Target, a phage head-tail adapter protein from Bacillota: MIGDYGLTLISTDVTYDDIGNPVETPKEIDIFCDMKSIGRTEFYNAAANGLKPECILIVHPYEYNNETYIKFSEDAAPKKKYKVIKTYKKNFEELELTCEKVAGNG

Starting design, a 75-residue minibinder: SMTPIERLEAGVRAALDKARRDPSELEKQREIVERAFDAIERQLRFNGLATEEALRRLEEIREEILREFEELENQ

Computed backbone of the complex, before any changes:
């Protein structure tokens, strides 16, 4: 059920200083989601493309603004960072975000 | 970029249009819309974005959409 898990959506705002240099500022917004496991077929298809999906998150489409990264609110610090690698809108209420863990020192 | 309220407004108007085209969807679409308003208000409050202006705008949209659903229900 959407609401079972806390989720932080992470993006980067880009502004420009007085001389035109880009200044990047992280932008975070907290929402709630549901979670489901990756299916066997979906896992194999992603792996064939070099991707390592870990989970599928279910959010409301109107709460998602194409953020690339997420963290789980309940994770202990330092929180693991995940990348949204695929989205699929099922209906007005449900948007599936397929997420993979960001590689560490790899 | 669109704000959460702007994205919500576009979505709830699409739900209203679906209810207009298919009366059997009316109750379902109204429930979906009510949940969407509650979710956006929660998001705004949780993130410290629930300004008086944001909440007033959200209420204005809610009242307008509710009136439209009531009109459909009375047909």
């Amino acid at each position: 059920m959407i609401g079972d898990y806390g989720l932080t959506l992470i993006s980067t705002d880009v502004t420009y200083d007085d001389i035109g240099n880009p200044v990047e500022t992280p932008k975070e917004i907290d929402i709630f989601c549901d979670m489901k496991s990756i299916g066997r077929t979906e896992f194999y298809n992603a792996a064939a493309n070099g991707l390592k999906p870990e989970c599928i998150l279910i959010v409301h489409p109107y709460e998602y603004n194409n953020e690339t990264y997420i963290k789980f609110s309940e994770d202990a610090a330092p929180k693991k960072k995940y990348k949204v690698i695929k989205t699929y809108k099922k209906n007005f209420e449900e948007l599936e975000l397929t997420c993979e863990k960001v590689a560490g020192n790899g | 970029s669109m704000t959460p309220i702007e994205r919500l407004e576009a979505g709830v108007r699409a739900a209203l249009d679906k209810a207009r085209r298919d009366p059997s969807e009316l109750e379902k679409q109204r429930e979906i819309v009510e949940r969407a308003f509650d979710a956006i208000e929660r998001q705004l409050r949780f993130n410290g974005l629930a300004t008086e202006e944001a909440l007033r705008r959200l209420e204005e949209i809610r009242e307008e959409i509710l009136r439209e659903f009531e009109e459909l229900e009375n047909q």

The site spanned three stretches of the target: a strand from Ile29 to Phe32, a segment from His60 to Asn65 with a short helical turn at Pro61, Tyr62 and Glu63, and a loop carrying Phe92 and Glu93. The binder laid its second helix across all three. Its Ile32 sat against target Phe92 and Glu93, Arg35 formed a salt bridge with Glu93, and Ala36 lay against Tyr62 and Phe92. Binder Ala39 and Ile40 also met Tyr62, while Arg42, Gln43, Phe46 and Asn47 ran along the strand. From the first helix, binder Arg7 reached target Tyr62 and Asn65.

Every structure here was computed, and every statement about binding rests on a prediction of interface quality, with nothing measured.

## Variant 1: K18E

K18E was predicted to be advantageous and became the running best. Binder position 18, in the first helix, made no lasting contact with the target as either lysine or glutamate. Elsewhere, binder Gln43 shifted its packing from target Glu63 to Ile29. The charge reversal may have acted through longer-range electrostatics or on the binder's own helices, but the contacts did not explain the gain.

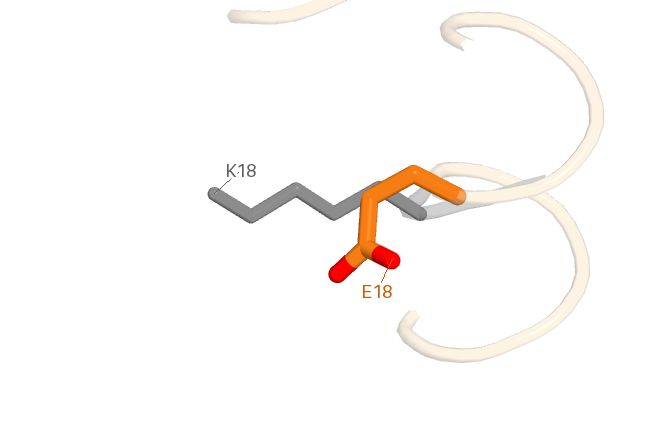
K18E, with no target residue near enough to draw; in the close-ups the old side chain is gray, the new one orange and target residues blue. Each close-up shows one of several predicted models, with close polar atoms joined by dashes; the description keeps to bonds found in a majority of the models.

## Variant 2: E34K

The opposite charge reversal in the second helix, E34K, was predicted to be tolerated, with no real gain or loss. Although it neighboured the salt-bridging Arg35, binder residue 34 stayed clear of the target with either side chain. Glu34 was kept.

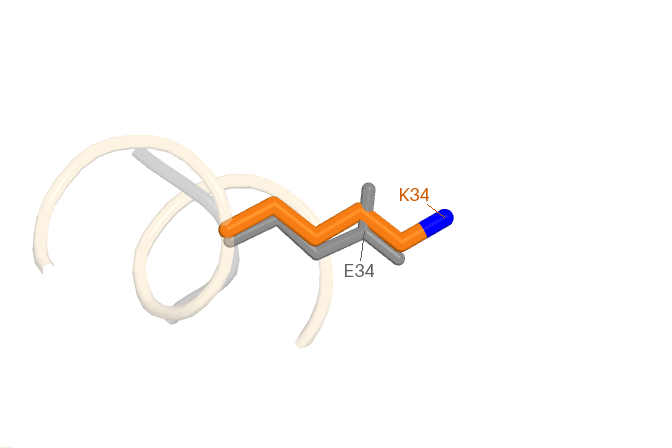
E34K, with no target residue within drawing range.

## Variant 3: A39P

A39P was predicted to be severely damaging. Binder Ala39 had only grazed target His60, Tyr62 and Glu63, yet with proline there the binder could no longer be placed reliably on the target. Proline lacks the backbone NH that a helix needs for hydrogen bonding, and it probably distorted the main binding helix in the middle of the interface.

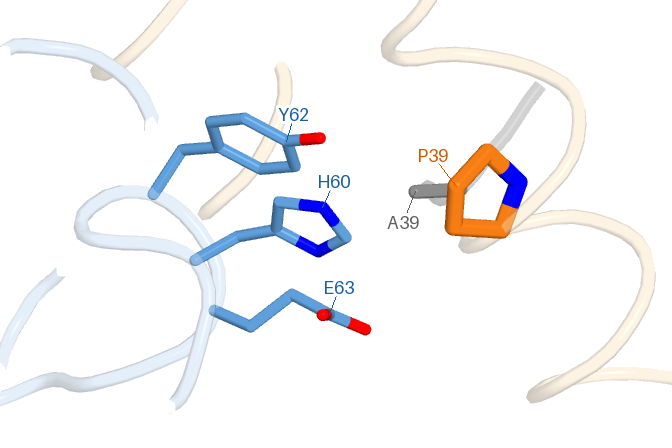
A39P beside target His60, Tyr62 and Glu63.

## Variant 4: N47T

The prediction for N47T was strongly damaging. Binder Asn47, toward the end of the second helix, had rested against target Ile29 and Asp30 and hydrogen-bonded to the Asp30 backbone. The threonine variant had no dependable binding mode. Threonine is polar too, but it is shorter and branches at the beta carbon, so it probably could not reach the strand as the asparagine amide did.

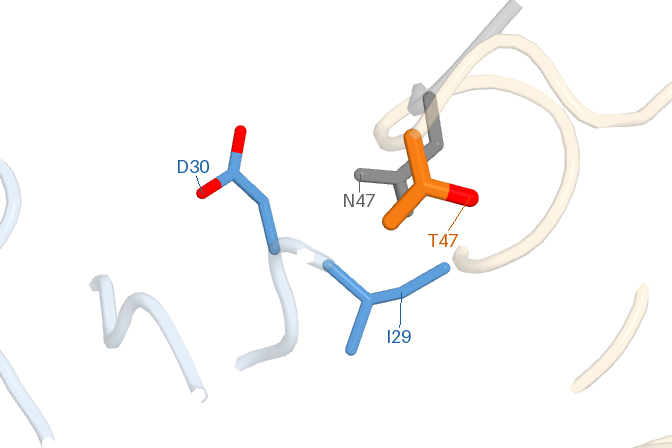
N47T, overlaid on the earlier design's pose, with target Ile29 and Asp30.

## Variant 5: A36F

A36F was predicted to be highly damaging. The methyl group of binder Ala36 had fitted against target Tyr62 and Phe92, and with phenylalanine the model found no convincing arrangement of the complex. An aromatic ring might seem a natural partner for those two, but the helix apparently lay too close to them to admit one.

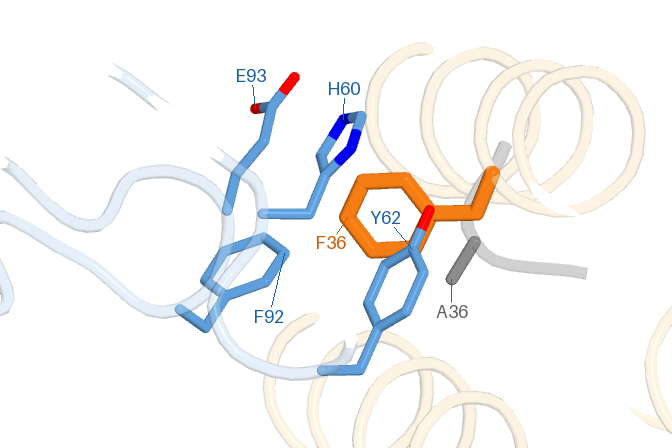
A36F among target His60, Tyr62, Phe92 and Glu93.

## Variant 6: N47H

Histidine at binder position 47, N47H, was predicted to be very damaging. The contacts of Asn47 with target Ile29 and Asp30 again gave way to an uncertain pose. Histidine can donate a hydrogen bond, but from a larger, rigid ring. Taken with threonine, this suggested that polarity was not enough and that the strand called for asparagine's particular length and geometry.

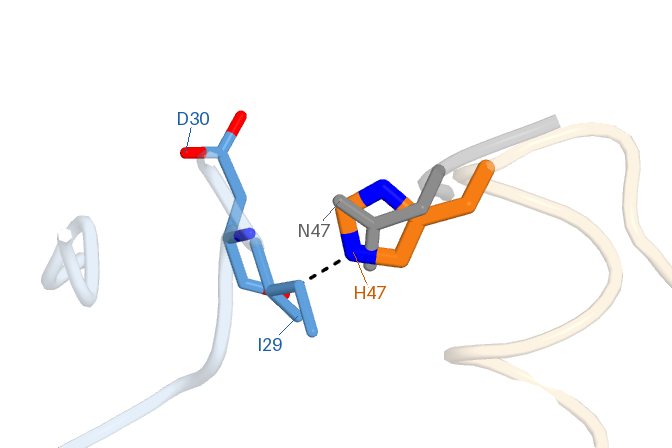
N47H next to target Ile29 and Asp30.

## Variant 7: R7Q

R7Q was predicted to be tolerated, leaving the running best as it was. Binder Arg7 had lain against target Tyr62 and Asn65, hydrogen-bonding to Asn65 and to the Tyr62 backbone. Glutamine kept contact with Asn65 and bonded to the Tyr64 backbone instead, while binder Phe46 picked up target Phe32. This edge of the site offers several polar partners, so a flexible, neutral side chain could apparently stand in for the charged one.

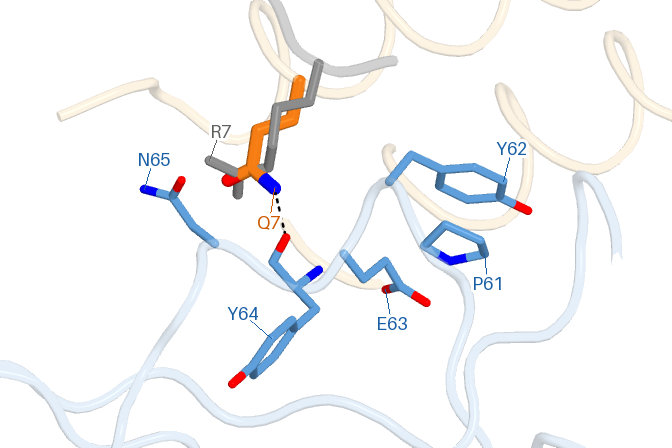
R7Q alongside target Pro61, Tyr62, Glu63, Tyr64 and Asn65.

## Variant 8: I32A

Trimming binder residue 32 with I32A was predicted to be advantageous, and the substitution joined K18E in the running best. Alanine still touched target Phe92 and Glu93, as isoleucine had. In addition, binder Ala15 and Val33 now reached Phe92 and binder Phe46 met target Phe32, although Arg7 lost its hydrogen bond to the Tyr62 backbone. The likely reading is that isoleucine had held Phe92 at a distance, and that removing its bulk let the ring settle between the two binder helices.

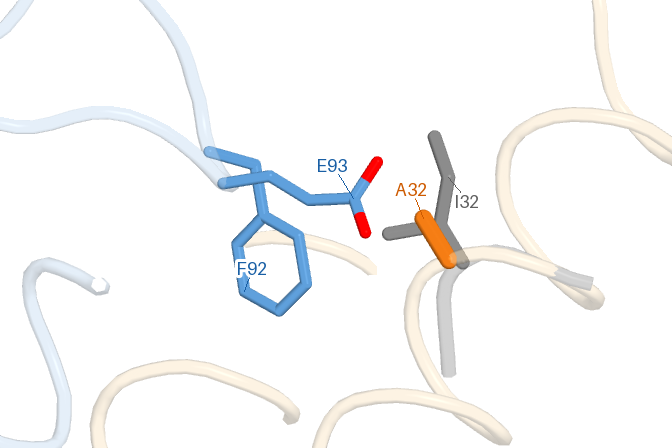
I32A with target Phe92 and Glu93.

## Variant 9: K28E

K28E came out as tolerated, with essentially no predicted change. Binder residue 28 lay in the second helix, a turn before Ala32, and neither side chain engaged the target. Swapping lysine for glutamate was therefore no general recipe for improvement, and Lys28 stayed.

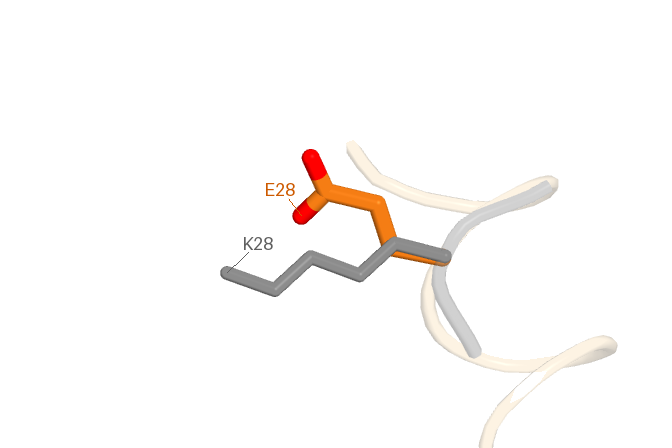
K28E, with no target residue close enough to appear.

## Variant 10: A32I/R42K/Q43F

The combination A32I/R42K/Q43F was predicted to be damaging and was not kept. With isoleucine back at position 32, binder Ala15 and Val33 lost target Phe92, mirroring the earlier gain. Lysine at 42 gave up the contact that arginine had made with target Phe32. Binder Gln43 had by now been touching Ile29 and Ile31 and hydrogen-bonding to Glu63; phenylalanine touched all of them but could not form that bond. New contacts from binder Arg7 to target Tyr62 and Tyr64 did not make up the difference. The earlier result at position 32 implicated the isoleucine, but the share of each substitution could not be separated.

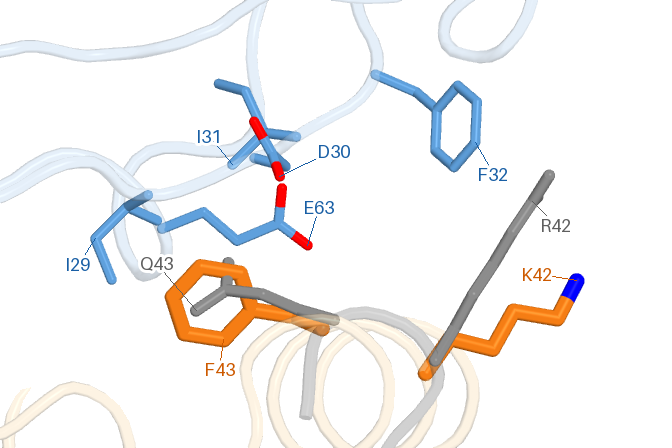
Q43F and R42K with target Ile29, Asp30, Ile31, Phe32 and Glu63.

## Variant 11: A39T/F46L/L49D

Together, A39T/F46L/L49D were predicted to be advantageous, and all three were carried forward. Where binder Ala39 had only brushed target His60, Tyr62 and Glu63, threonine made firm contact, plausibly filling a shallow, partly polar hollow. Leucine at 46 preserved the contacts of phenylalanine with target Asp30 and Phe32. Residue 49, in the loop after the second helix, stayed off the target as both leucine and aspartate. Binder Arg7 also gained a hydrogen bond to Asn65, and Val12 reached Phe92. Thr39 offered the most visible explanation, but no variant tested it alone.

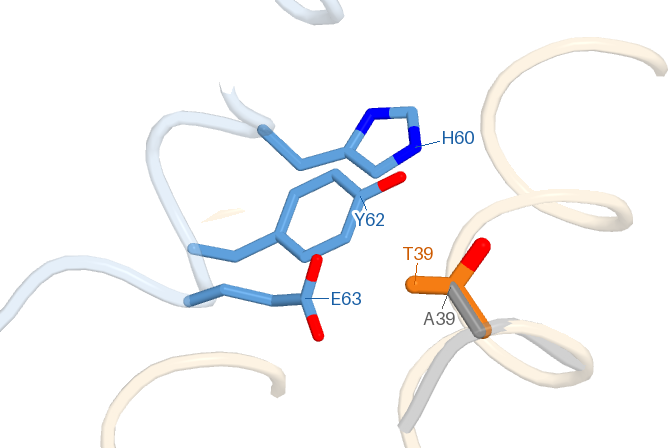
A39T with target His60, Tyr62 and Glu63.

## Variant 12: I40L/Q43F/L46F

For I40L/Q43F/L46F, the predicted effect was heavily damaging. Leucine at binder position 40 only skimmed target Tyr62, against which isoleucine had sat snugly. Phe43 again kept its neighbours but forfeited the hydrogen bond to Glu63, and Phe46 held target Asp30 while losing Phe32. The loosening spread, with binder Arg7 leaving Tyr64, Thr39 leaving Glu63 and Asn47 leaving Ile29. Two rings a turn apart may have crowded the helix against the strand. Q43F had now appeared in two damaging variants, which made it suspect without isolating it.

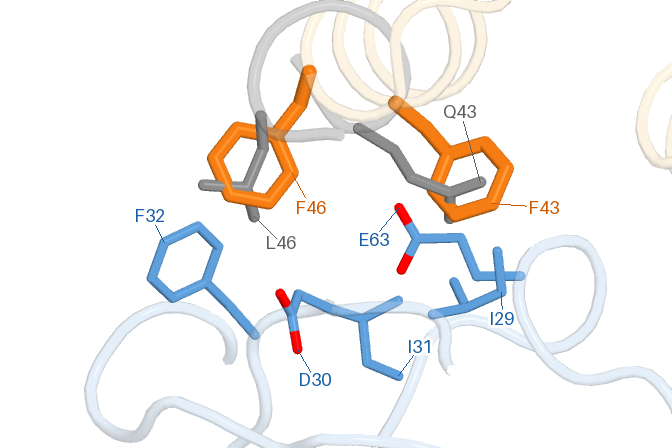
Q43F and L46F with target Ile29, Asp30, Ile31, Phe32 and Glu63.

## Variant 13: V12F

V12F, in the first helix, was predicted to be severely damaging. Both valine and phenylalanine at binder position 12 touched target Phe92, and the only contact lost was between binder Arg7 and target Tyr64. That small difference did not account for so large a drop. The bigger ring may have strained the fit around Phe92 or the packing between the binder's helices.

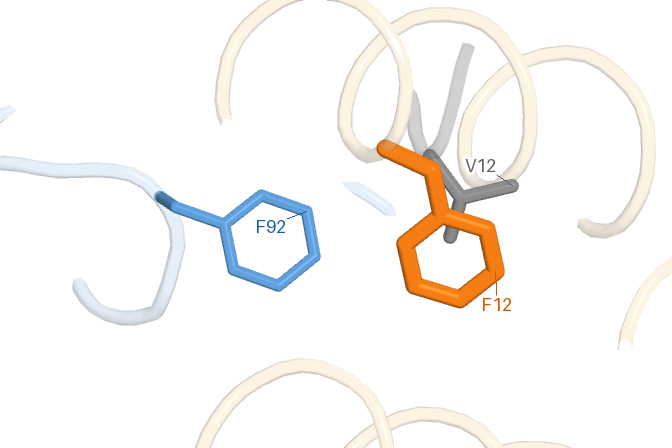
V12F beside target Phe92.

## Variant 14: L8M

The prediction for L8M was that it would be tolerated, with no clear benefit. Methionine lay against target Tyr62 just as binder Leu8 had, as might be expected of a hydrophobic side chain of similar size. Binder Leu46 gained target Ile31, while Arg7 lost its packing with Tyr64 and its hydrogen bond to Asn65. The running best retained leucine.

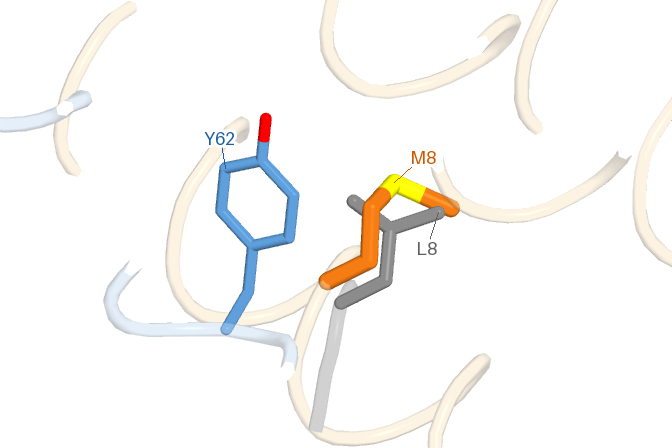
L8M next to target Tyr62.

## Variant 15: L8T

L8T was likewise predicted to be tolerated, and it was not adopted. The shorter threonine made only glancing contact with target Tyr62, and binder Val12 slipped away from Phe92. Since leucine, methionine and threonine fared about equally, position 8 seemed to contribute little, perhaps because the second helix already covered Tyr62.

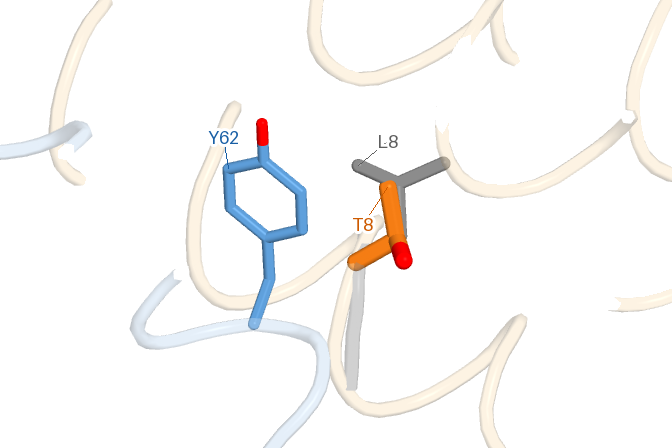
L8T next to target Tyr62.

## Variant 16: M2A/G11S/A15V

M2A/G11S/A15V was predicted to be tolerated and left the running best unchanged. Near the binder's N terminus, residue 2 was at the fringe of target Asn65 as either methionine or alanine. Ser11 lightly touched Tyr62 as well as Phe92, which glycine had already grazed, and Val15 met Phe92 as alanine had. Binder Val12 lost Phe92, and Arg7 lost its Tyr64 packing and Asn65 hydrogen bond. The first helix seemed able to absorb these modest changes, though opposing effects could have cancelled.

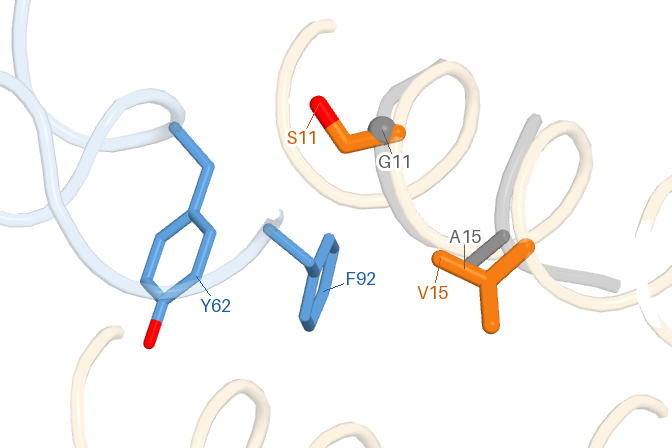
A15V and G11S with target Tyr62 and Phe92.

## What the target wants

The best design overall was variant 11, carrying K18E/I32A/A39T/F46L/L49D. Its modelled interface was confident, and it was predicted to bind far better than the starting design.

Final sequence: SMTPIERLEAGVRAALDEARRDPSELEKQREAVERAFDTIERQLRLNGDATEEALRRLEEIREEILREFEELENQ

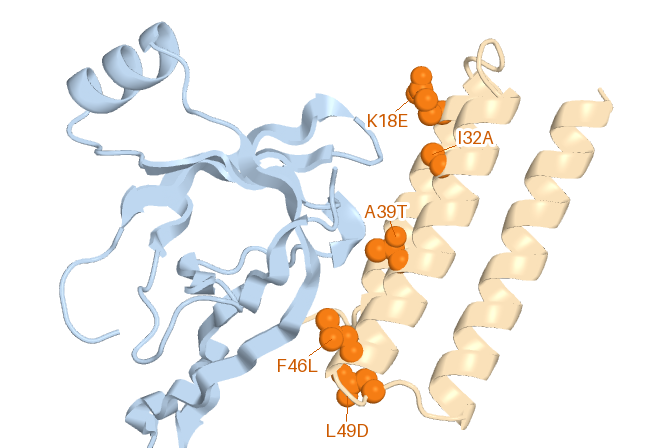
The whole final complex, with the target pale blue, the binder pale orange and side chains that differ from the start as orange spheres.

The predictions favored an unbroken helix lying close against target Tyr62 and Phe92, with small side chains facing those rings. Alanine suited binder positions 32 and 36, letting Val12, Ala15 and Val33 gather around Phe92. The best design also had Thr39 against His60, Tyr62 and Glu63, Ile40 against Tyr62, and Leu46 against Asp30 and Phe32, although these positions were never cleanly tested for those choices.

Around that core, the predictions favored well-placed polar groups, above all binder Asn47 at the backbone of target Asp30. Gln43 bonded to Glu63 and Arg42 lay against Phe32, and both were replaced only within damaging combinations; the Arg35 salt bridge to Glu93 persisted but was never probed. Positions 7 and 8 were more forgiving, as were the charges at 28 and 34, while glutamate was preferred at 18 for reasons the contacts did not show.

The predictions argued against proline at 39, threonine or histidine at 47, isoleucine at 32, and phenylalanine at 12, 36 and possibly 43. The aromatic residues of this target appeared to want room and a closely fitted surface more than additional rings from the binder.